# Minibinder variants against the Spiroplasma 33 kDa chaperonin

Target, the Spiroplasma 33 kDa chaperonin or one domain of it: MDKIIKVISENHHTKITVVDATESLNEIIRLQETNPLATIALARVAIGTILIGSDMKGPDNKITTIINGSGPIGTIMAEYTDHHIRAFCANPQFDETKIKKEKNVISQVVGTDGYLQVIKDLGMKEPFTGQIDLVSGEINLDITYYLVKSEQIKSVIACSVKLNDDGTINKAAGLFAQLLPNHEEEDIDYLETKVENLGSITEKLIKENDLNNIYKLIDDESKFLSEETFIFKCSCSRENALMSIKLLGEEQLHDIVEKNNDVEIVCDFCCTKYVIKPEEVAKNF

Starting binder, 67 residues: RLREFIYEGDGDIDDDDLREALRDFLMFLGWRLVEDSFDDFFDNFRRYYDERRFEDPNTLVFDYDDD

Co-folded model of the target and the binder:
């Protein structure tokens, strides 16, 4: 069962959020048909999005993370809203044989020439948007840099994915530790030391099968705050598809109606296909 | 808006660049067109773009630096 656990380290003035996203991400990659390296990159973006978005309460609040580093995977997009995660990447089956198996494998997949963008819709007049130039292309450091630079949150994020031999996900997990406003320099040093010695959170989760042991890697005296569950779910609709077509412009749509051809449009997140009839397009002119 | 998304002020946009712009626009909305539908839509959009760009130099409706 996919879940988010939040705890607080009172001794070190740190909030710690951990996530197990294994089931949701296995459903996502089954739909997206990602190759192994695309699976890892997509999962890191999704986990980071869940971790950041978990503090946004309310069914209308939404966070979207977009990354493009000009690498073979293309754009990766993840969305978390109302305890639902969905994600895709533009090129889920890129040619892996050109990726060198050395340090920074994911930066070859994502690329390092581009951006990471985070869009937060809090139900207000306009969404909050932050963007940074990529610093690593490994995703974890880029998300951390976004949090520090754009949100002024002194924090660390670690997203980790372990695959089975068949390319499915064994464990996909994340840790997000953020210093509270009343922290001191000693708290920063403590967190840095713990993160340096963190090791593989997915290997620990595989061995112990207990997400509660993951935040204890930072502080084993932490106090419980909350536990939440989430699932993969896409709330796209026929109406959303039609509205997206209309954003192309009325003049272009007139020609589509005149030719009387059906429009076949697919949701990138869940791969549902919608067939829109020309008369449906005309009805809303 | 798509017309604001893809304007190139100093010349004809080639088919590959225009196709990429249309794909990117839909992708940022979370959608893609099945290839036959994409081709049909692209043909309509190419025709629309070509007809308007020759009417008056100032009638090109796309201004990509405003969003």
């Amino acid at each position: 069962m996919d879940k988010i656990i939040k705890v607080i380290s009172e001794n070190h003035h740190t909030k710690i959020t951990v996530v197990d996203a294994t089931e949701s991400l296995n459903e996502i990659i089954r739909l997206q048909e990602t190759n192994p390296l695309a699976t890892i990159a997509l999962a890191r973006v999704a986990i980071g999005t869940i971790l950041i978005g978990s503090d946004m309460k309310g069914p209308d609040n939404k966070i979207t993370t977009i990354i493009n580093g000009s690498g073979p995977i293309g754009t990766i997009m993840a969305e978390y809203t109302d305890h639902h995660i969905r994600a895709f990447c533009a090129n889920p089956q890129f040619d892996e044989t050109k990726i060198k198996k050395e340090k920074n494998v994911i930066s070859q997949v994502v690329g390092t020439d581009g951006y990471l963008q985070v869009i937060k819709d809090l139900g207000m007049k306009e969404p909050f948007t932050g963007q940074i130039d990529l610093v690593s292309g490994e995703i974890n450091l880029d998300i951390t840099y976004y949090l520090v630079k754009s949100e002024q949150i002194k924090s660390v994020i670690a997203c980790s994915v372990k695959l089975n031999d068949d390319g499915t996900i064994n464990k996909a997990a994340g840790l997000f530790a953020q210093l509270l406003p009343n922290h001191e320099e000693e708290d920063i040093d403590y967190l840095e030391t713990k993160v340096e010695n963190l090791g593989s959170i997915t290997e620990k989760l595989i061995k112990e099968n207990d997400l509660n042991n993951i935040y204890k890697l930072i502080d084993d005296e932490s106090k419980f705050l909350s536990e939440e569950t989430f699932i993969f779910k896409c709330s796209c609709s026929r109406e959303n598809a039609l509205m997206s077509i209309k954003l192309l412009g009325e003049e272009q749509l007139h020609d589509i109606v005149e030719k009387n051809n059906d429009v076949e449009i697919v949701c990138d997140f869940c791969c549902t296909k919608y067939v829109i009839k020309p008369e449906e397009v005309a009805k809303n002119f | 808006r798509l017309r604001e998304f893809i304007y190139e002020g100093d010349g004809d946009i080639d088919d590959d660049d225009l196709r990429e712009a249309l794909r990117d626009f839909l992708m940022f909305l979370g959608w893609r067109l099945v290839e036959d539908s994409f081709d049909d839509f692209f043909d309509n959009f190419r025709r629309y773009y070509d007809e308007r760009r020759f009417e008056d130099p100032n009638t090109l409706v796309f201004d990509y630096d405003d969003d």

## The site

Strand 2 of the binder and its flanking loops lie along the target's Glu264 to Asp268, joined by backbone hydrogen bonds. Binder helix 1 meets target Ser244, Leu247 and Leu248, and also Ile66, Thr75 and Phe88. Helix 2 runs past target residues from Leu248 to Glu264.

All structures and binding changes here come from computational prediction, with no laboratory measurement. Each variant is built on the running best, initially the starting binder, and compared with it.

## Strand 2 and its neighbours

After R32K/S37G, the binder is predicted to hold the target far more loosely than the running best does. No reliable pose emerges. Binder Arg32 normally pairs backbones with target Val266 and forms a salt bridge with Asp268, while binder Ser37 hydrogen-bonds to the Glu264 backbone. Lysine keeps the charge with less reach, and glycine lacks a hydroxyl and may loosen helix 2.

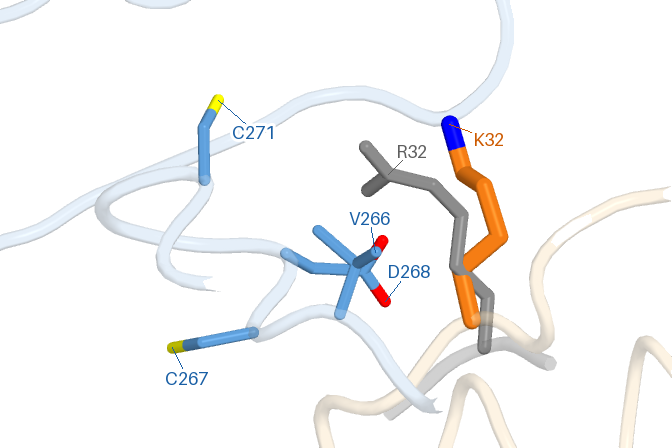
R32K near target Val266 and Asp268, with the old side chain gray, the new one orange and target residues blue. The close-ups each come from a single predicted structure, whose polar contacts are dashed; the text goes by what most predictions agree on, which may be fewer bonds.

Were the binder to take on W31H/V34K, the expected result would be a large loss of binding. The model cannot place this variant with confidence. Binder Trp31 sits among target Cys236, Asn240, Ala241, Ile265, Cys267 and Tyr274 and hydrogen-bonds to Ser244, a space histidine probably underfills. Binder Val34 packs against target Glu264, and lysine's opposite charge brings no evident rescue.

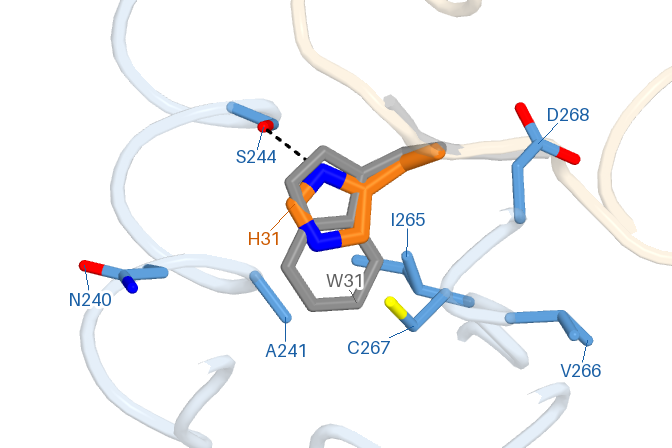
W31H beside target Asn240, Ala241, Ser244 and Ile265.

Consider V34Y/F41Y, which sharply worsens predicted binding. Its position on the target is uncertain. Tyrosine adds bulk where binder Val34 pairs backbones with target Glu264. It also adds a hydroxyl where binder Phe41, in helix 2, meets target Leu248, Gln252 and Ile256, a largely nonpolar surface that may not accommodate it.

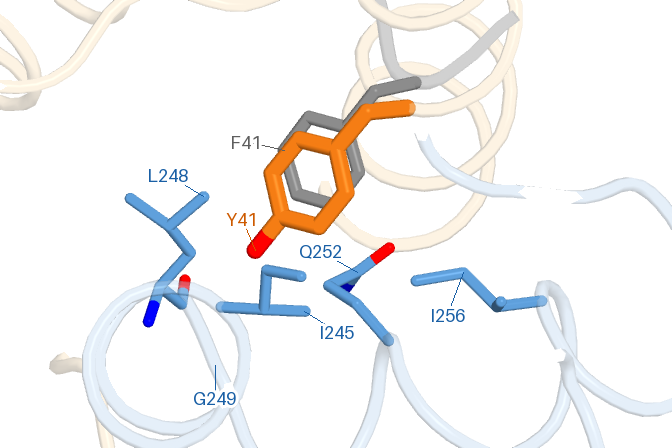
F41Y beside target Leu248, Gln252 and Ile256.

With R32I/S37K, the modelled hold is much looser than that of the running best. No dependable complex forms. Isoleucine suits a strand but cannot make the salt bridge to target Asp268, and lysine puts a long chain where binder Ser37 closely approaches the target backbone.

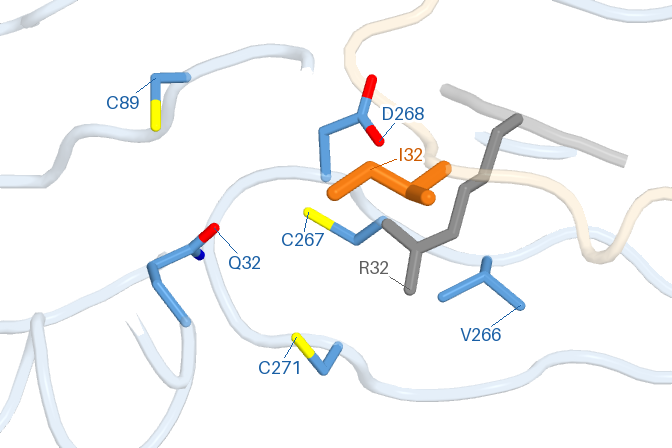
R32I, laid onto the earlier design's pose, near target Val266 and Asp268.

Adopting M27F/L29I would bring a large predicted loss of binding. The pose is unresolved. In helix 1, binder Met27 rests on target Thr75 and Phe88, and binder Leu29 on Ser244 and Leu247. Both replacements stay hydrophobic, so shape may matter: phenylalanine is more rigid than methionine, and isoleucine branches nearer the backbone than leucine.

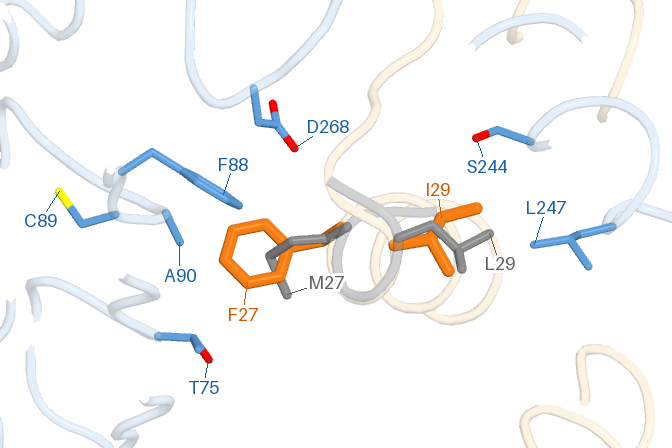
M27F/L29I with target Thr75, Phe88, Ser244 and Leu247.

The pair L33K/R47S greatly weakens computed binding. Again there is no trustworthy pose. Lysine brings a charge to the hydrophobic contact between binder Leu33 and target Ile265, while serine removes the salt bridge from binder Arg47, in helix 2, to target Asp255. Either could account for the loss.

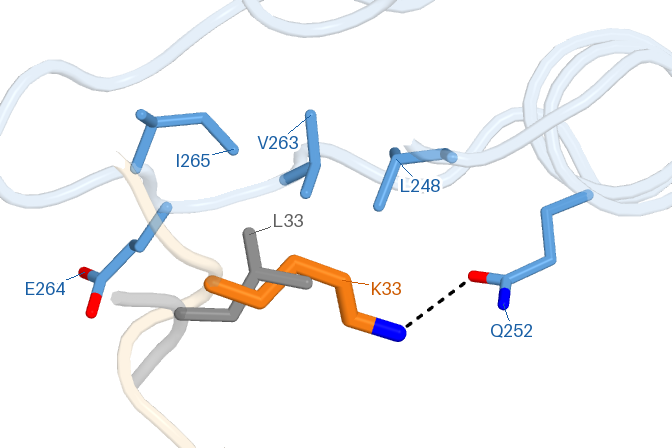
L33K near target Leu248, Val263 and Ile265.

## Helix 2 and the adjoining strand

After S37T/D40N, the binder is expected to hold on about as tightly as the running best, which stays in place. Binder Thr37 keeps the hydrogen bond to the target's Glu264 backbone and adds packing on Val263. Binder Asn40 only grazes target Asn261, to which Asp40 was hydrogen-bonded, and binder Phe45 leaves target Gln252. Small gains and losses may cancel.

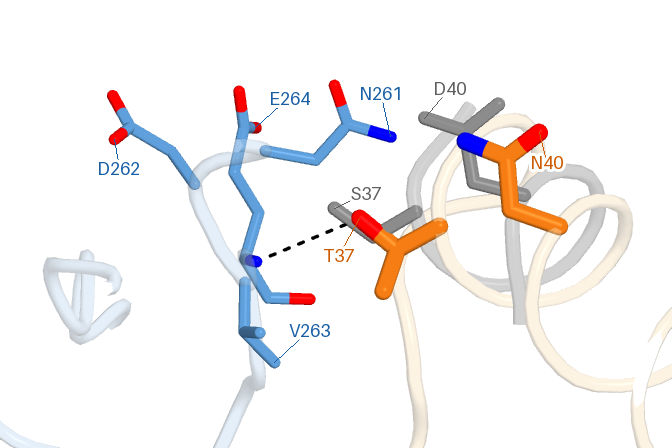
S37T/D40N with target Asn261, Val263 and Glu264.

Were the binder to take on S37L/Y48R, predicted binding would fall steeply. The model finds no convincing placement. Leucine cannot supply the hydroxyl of binder Ser37. Arginine could in principle pair with target Glu251, but it gives up the ring with which binder Tyr48 packs on that residue.

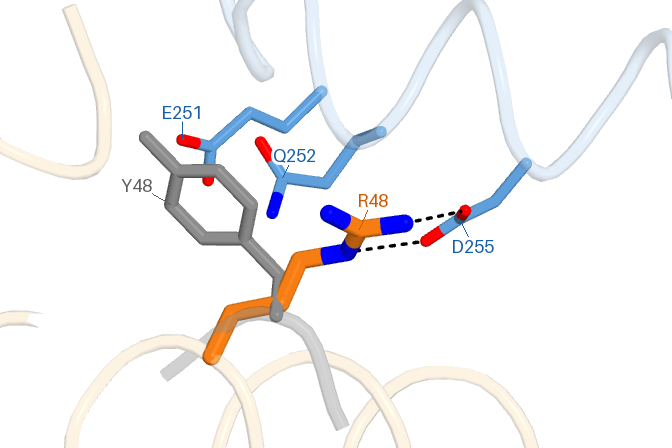
Y48R near target Glu251, Gln252 and Asp255.

Consider R32E/S37M, which makes modelled binding much worse. No pose can be trusted. Glutamate at binder position 32 would face the like charge of target Asp268, and methionine replaces another small hydroxyl side chain with a longer one. Every replacement of Arg32 comes with one of Ser37, so their effects cannot be separated.

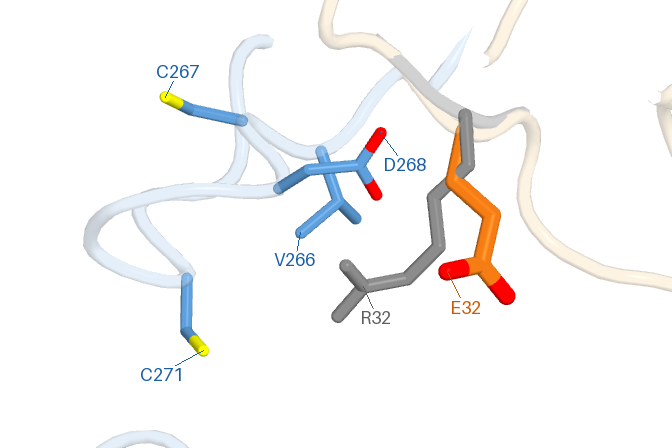
R32E near target Val266 and Asp268.

After W31V/L33Y, the predicted hold is looser than that of the running best. Binder Val31 packs only on target Ile265 and makes a backbone hydrogen bond to Asp268, abandoning most of the tryptophan's pocket. Binder Tyr33 keeps Ile265, adds Leu248 and Val263, and hydrogen-bonds to Ser244 and the Ile245 backbone. These additions apparently do not make up for the lost indole.

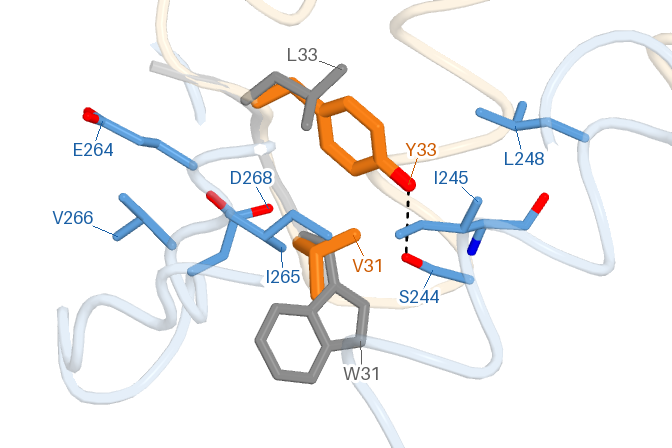
W31V/L33Y with target Ser244, Leu248, Ile265 and Asp268.

## The hydrophobic faces of the helices

Introducing F25L/F41Y would cost predicted binding. In helix 1, binder Leu25 retains target Leu248 but no longer reaches Leu247. Binder Tyr41 also retains Leu248 while losing Gln252 and Ile256. Binder Leu26 takes over from Leu2 on target Leu248, but the thinner packing at both replaced positions plausibly explains the decline.

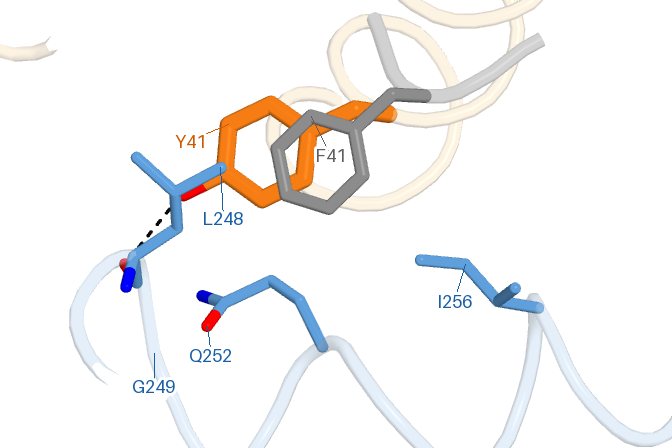
F41Y with target Leu248, Gln252 and Ile256.

The combination M27V/L33S severely reduces expected binding. The binder has no well-defined pose. Valine is probably too short to match binder Met27 against target Thr75 and Phe88, and serine removes the nonpolar bulk that binder Leu33 sets against target Ile265.

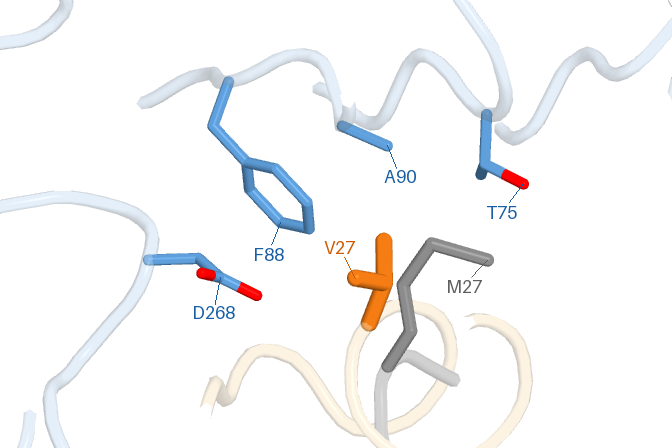
M27V near target Thr75 and Phe88.

After I6V/F41I, the binder is predicted to hold on more tightly than the running best, and this variant takes its place. Binder position 6, in strand 1, has no steady target contact before or after. Binder Ile41 packs on target Leu253 instead of Leu248, Gln252 and Ile256. Binder Leu26 replaces Leu2 on target Leu248, Arg32 adds packing on Asp268, and Ser37 gains a hydrogen bond to the Asp262 backbone. The smaller side chain may let helix 2 seat better, though neither replacement is tested alone.

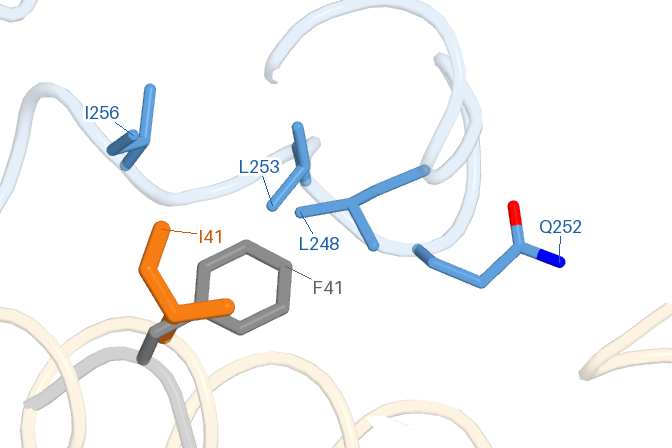
F41I with target Leu248, Gln252, Leu253 and Ile256.

## The rim and the helix ends

Were the binder to take on L2R/Y48W, the computed result would be an improvement in binding. Both replacements are carried forward. Binder Leu2, in strand 1, now only brushes target Leu248, and Arg2 finds no steady partner. Binder Trp48 loses the tyrosine's hydrogen bond to target Glu251 but still packs on Glu251 and Gln252. Elsewhere, binder Phe28 gains target Ile119 and Tyr64 gains Leu247, while Phe45 leaves Leu248. The broader ring may help, but the local contacts do not clearly explain the gain.

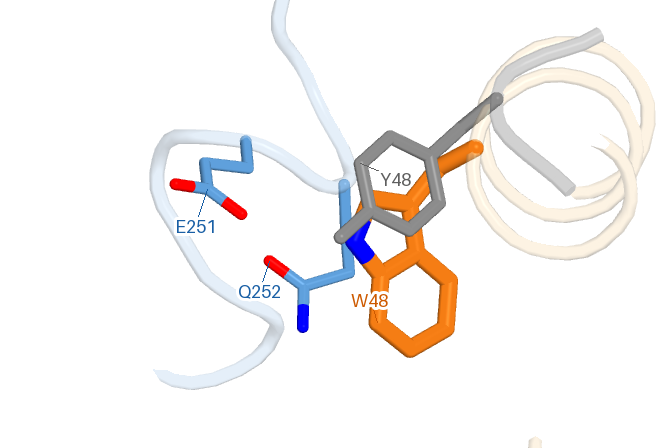
Y48W with target Glu251 and Gln252.

Consider L29M/S37F, which worsens predicted binding by a wide margin. Binder Met29 keeps target Leu247 but loses Ser244. Binder Phe37 packs on target Ile256 and Val263, giving up the serine's hydrogen bonds to the Asp262 and Glu264 backbones. Binder Asp40 loses its bond to target Asn261, and Leu22 and Phe25 leave Leu248. The ring may shift the binder, a cost that new packing by Met27 and Ile41 does not appear to repay.

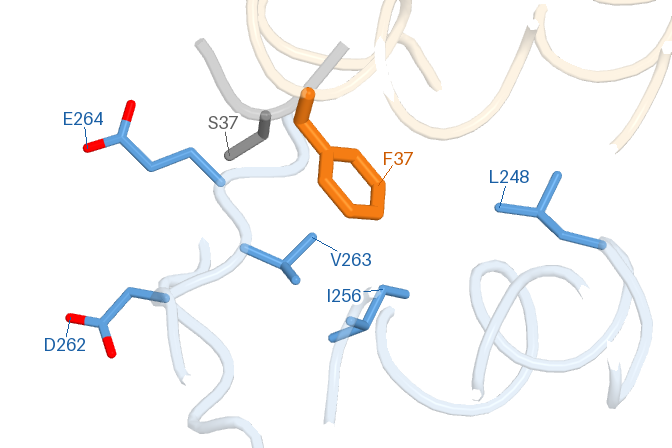
S37F with target Ile256, Asp262, Val263 and Glu264.

With D40R/D43E, the modelled hold is about as tight as that of the running best, which is retained. Both binder aspartates had salt bridges with target Lys259, and both bridges disappear. Binder Arg40 instead packs on target Asn261 and hydrogen-bonds to the Asp262 backbone, while Glu43 has no steady contact. New hydrogen bonds from binder Asn44 to target Gln252 and the Glu251 backbone may compensate.

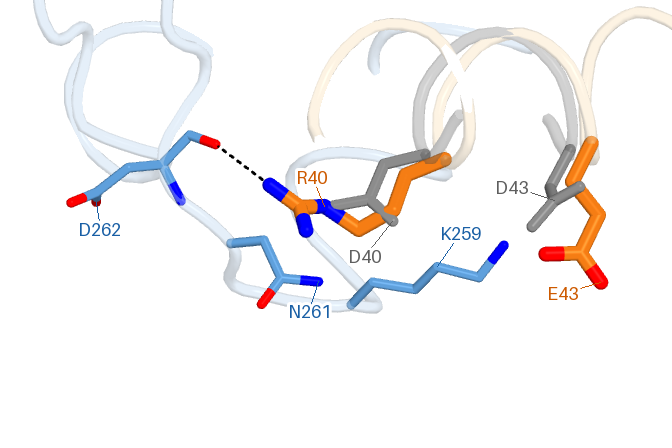
D40R/D43E with target Lys259, Asn261 and Asp262.

Taking on L26K/L29I would bring a predicted loss of binding. Binder Lys26 trades packing on target Leu248 for hydrogen bonds to Ser244, and binder Trp31 loses its own bond to that serine. Binder Ile29 keeps Ser244 but loses Leu247, and Leu22 leaves Leu248. Reduced hydrophobic cover probably outweighs the new polar contacts.

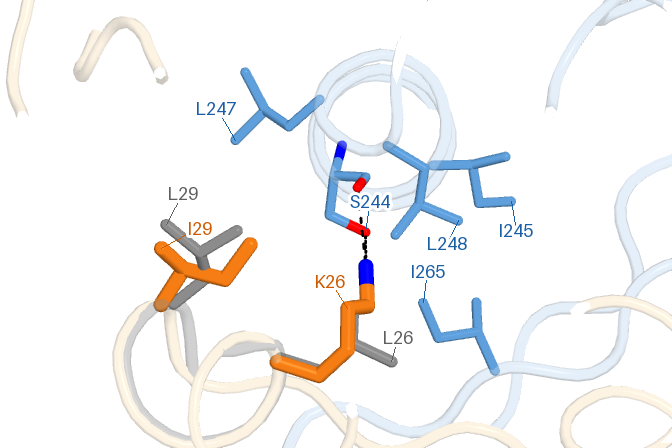
L26K/L29I with target Ser244, Leu247 and Leu248.

## What the target wants from a binder

The best design carries L2R/I6V/F41I/Y48W. Its predicted binding is far better than that of the starting binder, and its interface is modelled with confidence.

Final sequence: RRREFVYEGDGDIDDDDLREALRDFLMFLGWRLVEDSFDDIFDNFRRWYDERRFEDPNTLVFDYDDD

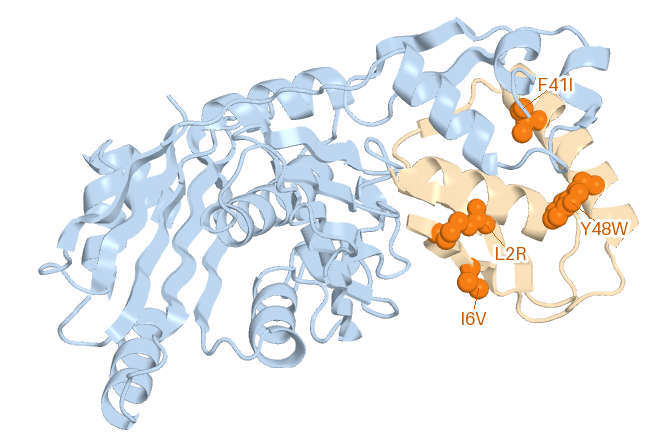
The final complex, with the target pale blue, the binder pale orange and side chains that differ from the start as orange spheres.

Because replacements come in pairs, preferences at single positions are inferences. The predictions favor backbone pairing along target Glu264 to Asp268, with binder Trp31 filling the pocket beside Ser244, Arg32 facing Asp268, and the nonpolar Leu33 and Val34 following. Binder position 37 appears to need a small hydroxyl side chain, serine or threonine, to reach the target backbone.

They also favor hydrophobic cover of target Leu247 and Leu248 by binder Phe25, Leu26 and Leu29, with Met27 against Thr75 and Phe88. On helix 2, the preferred combination has isoleucine at 41 and tryptophan at 48, and keeps Arg47 opposite target Asp255. The salt bridges to target Lys259 seem replaceable.

The changes to avoid, on these predictions, are shrinking binder Trp31, putting glycine or a large side chain at 37, placing tyrosine at 41, and introducing a charge at 26 or 33.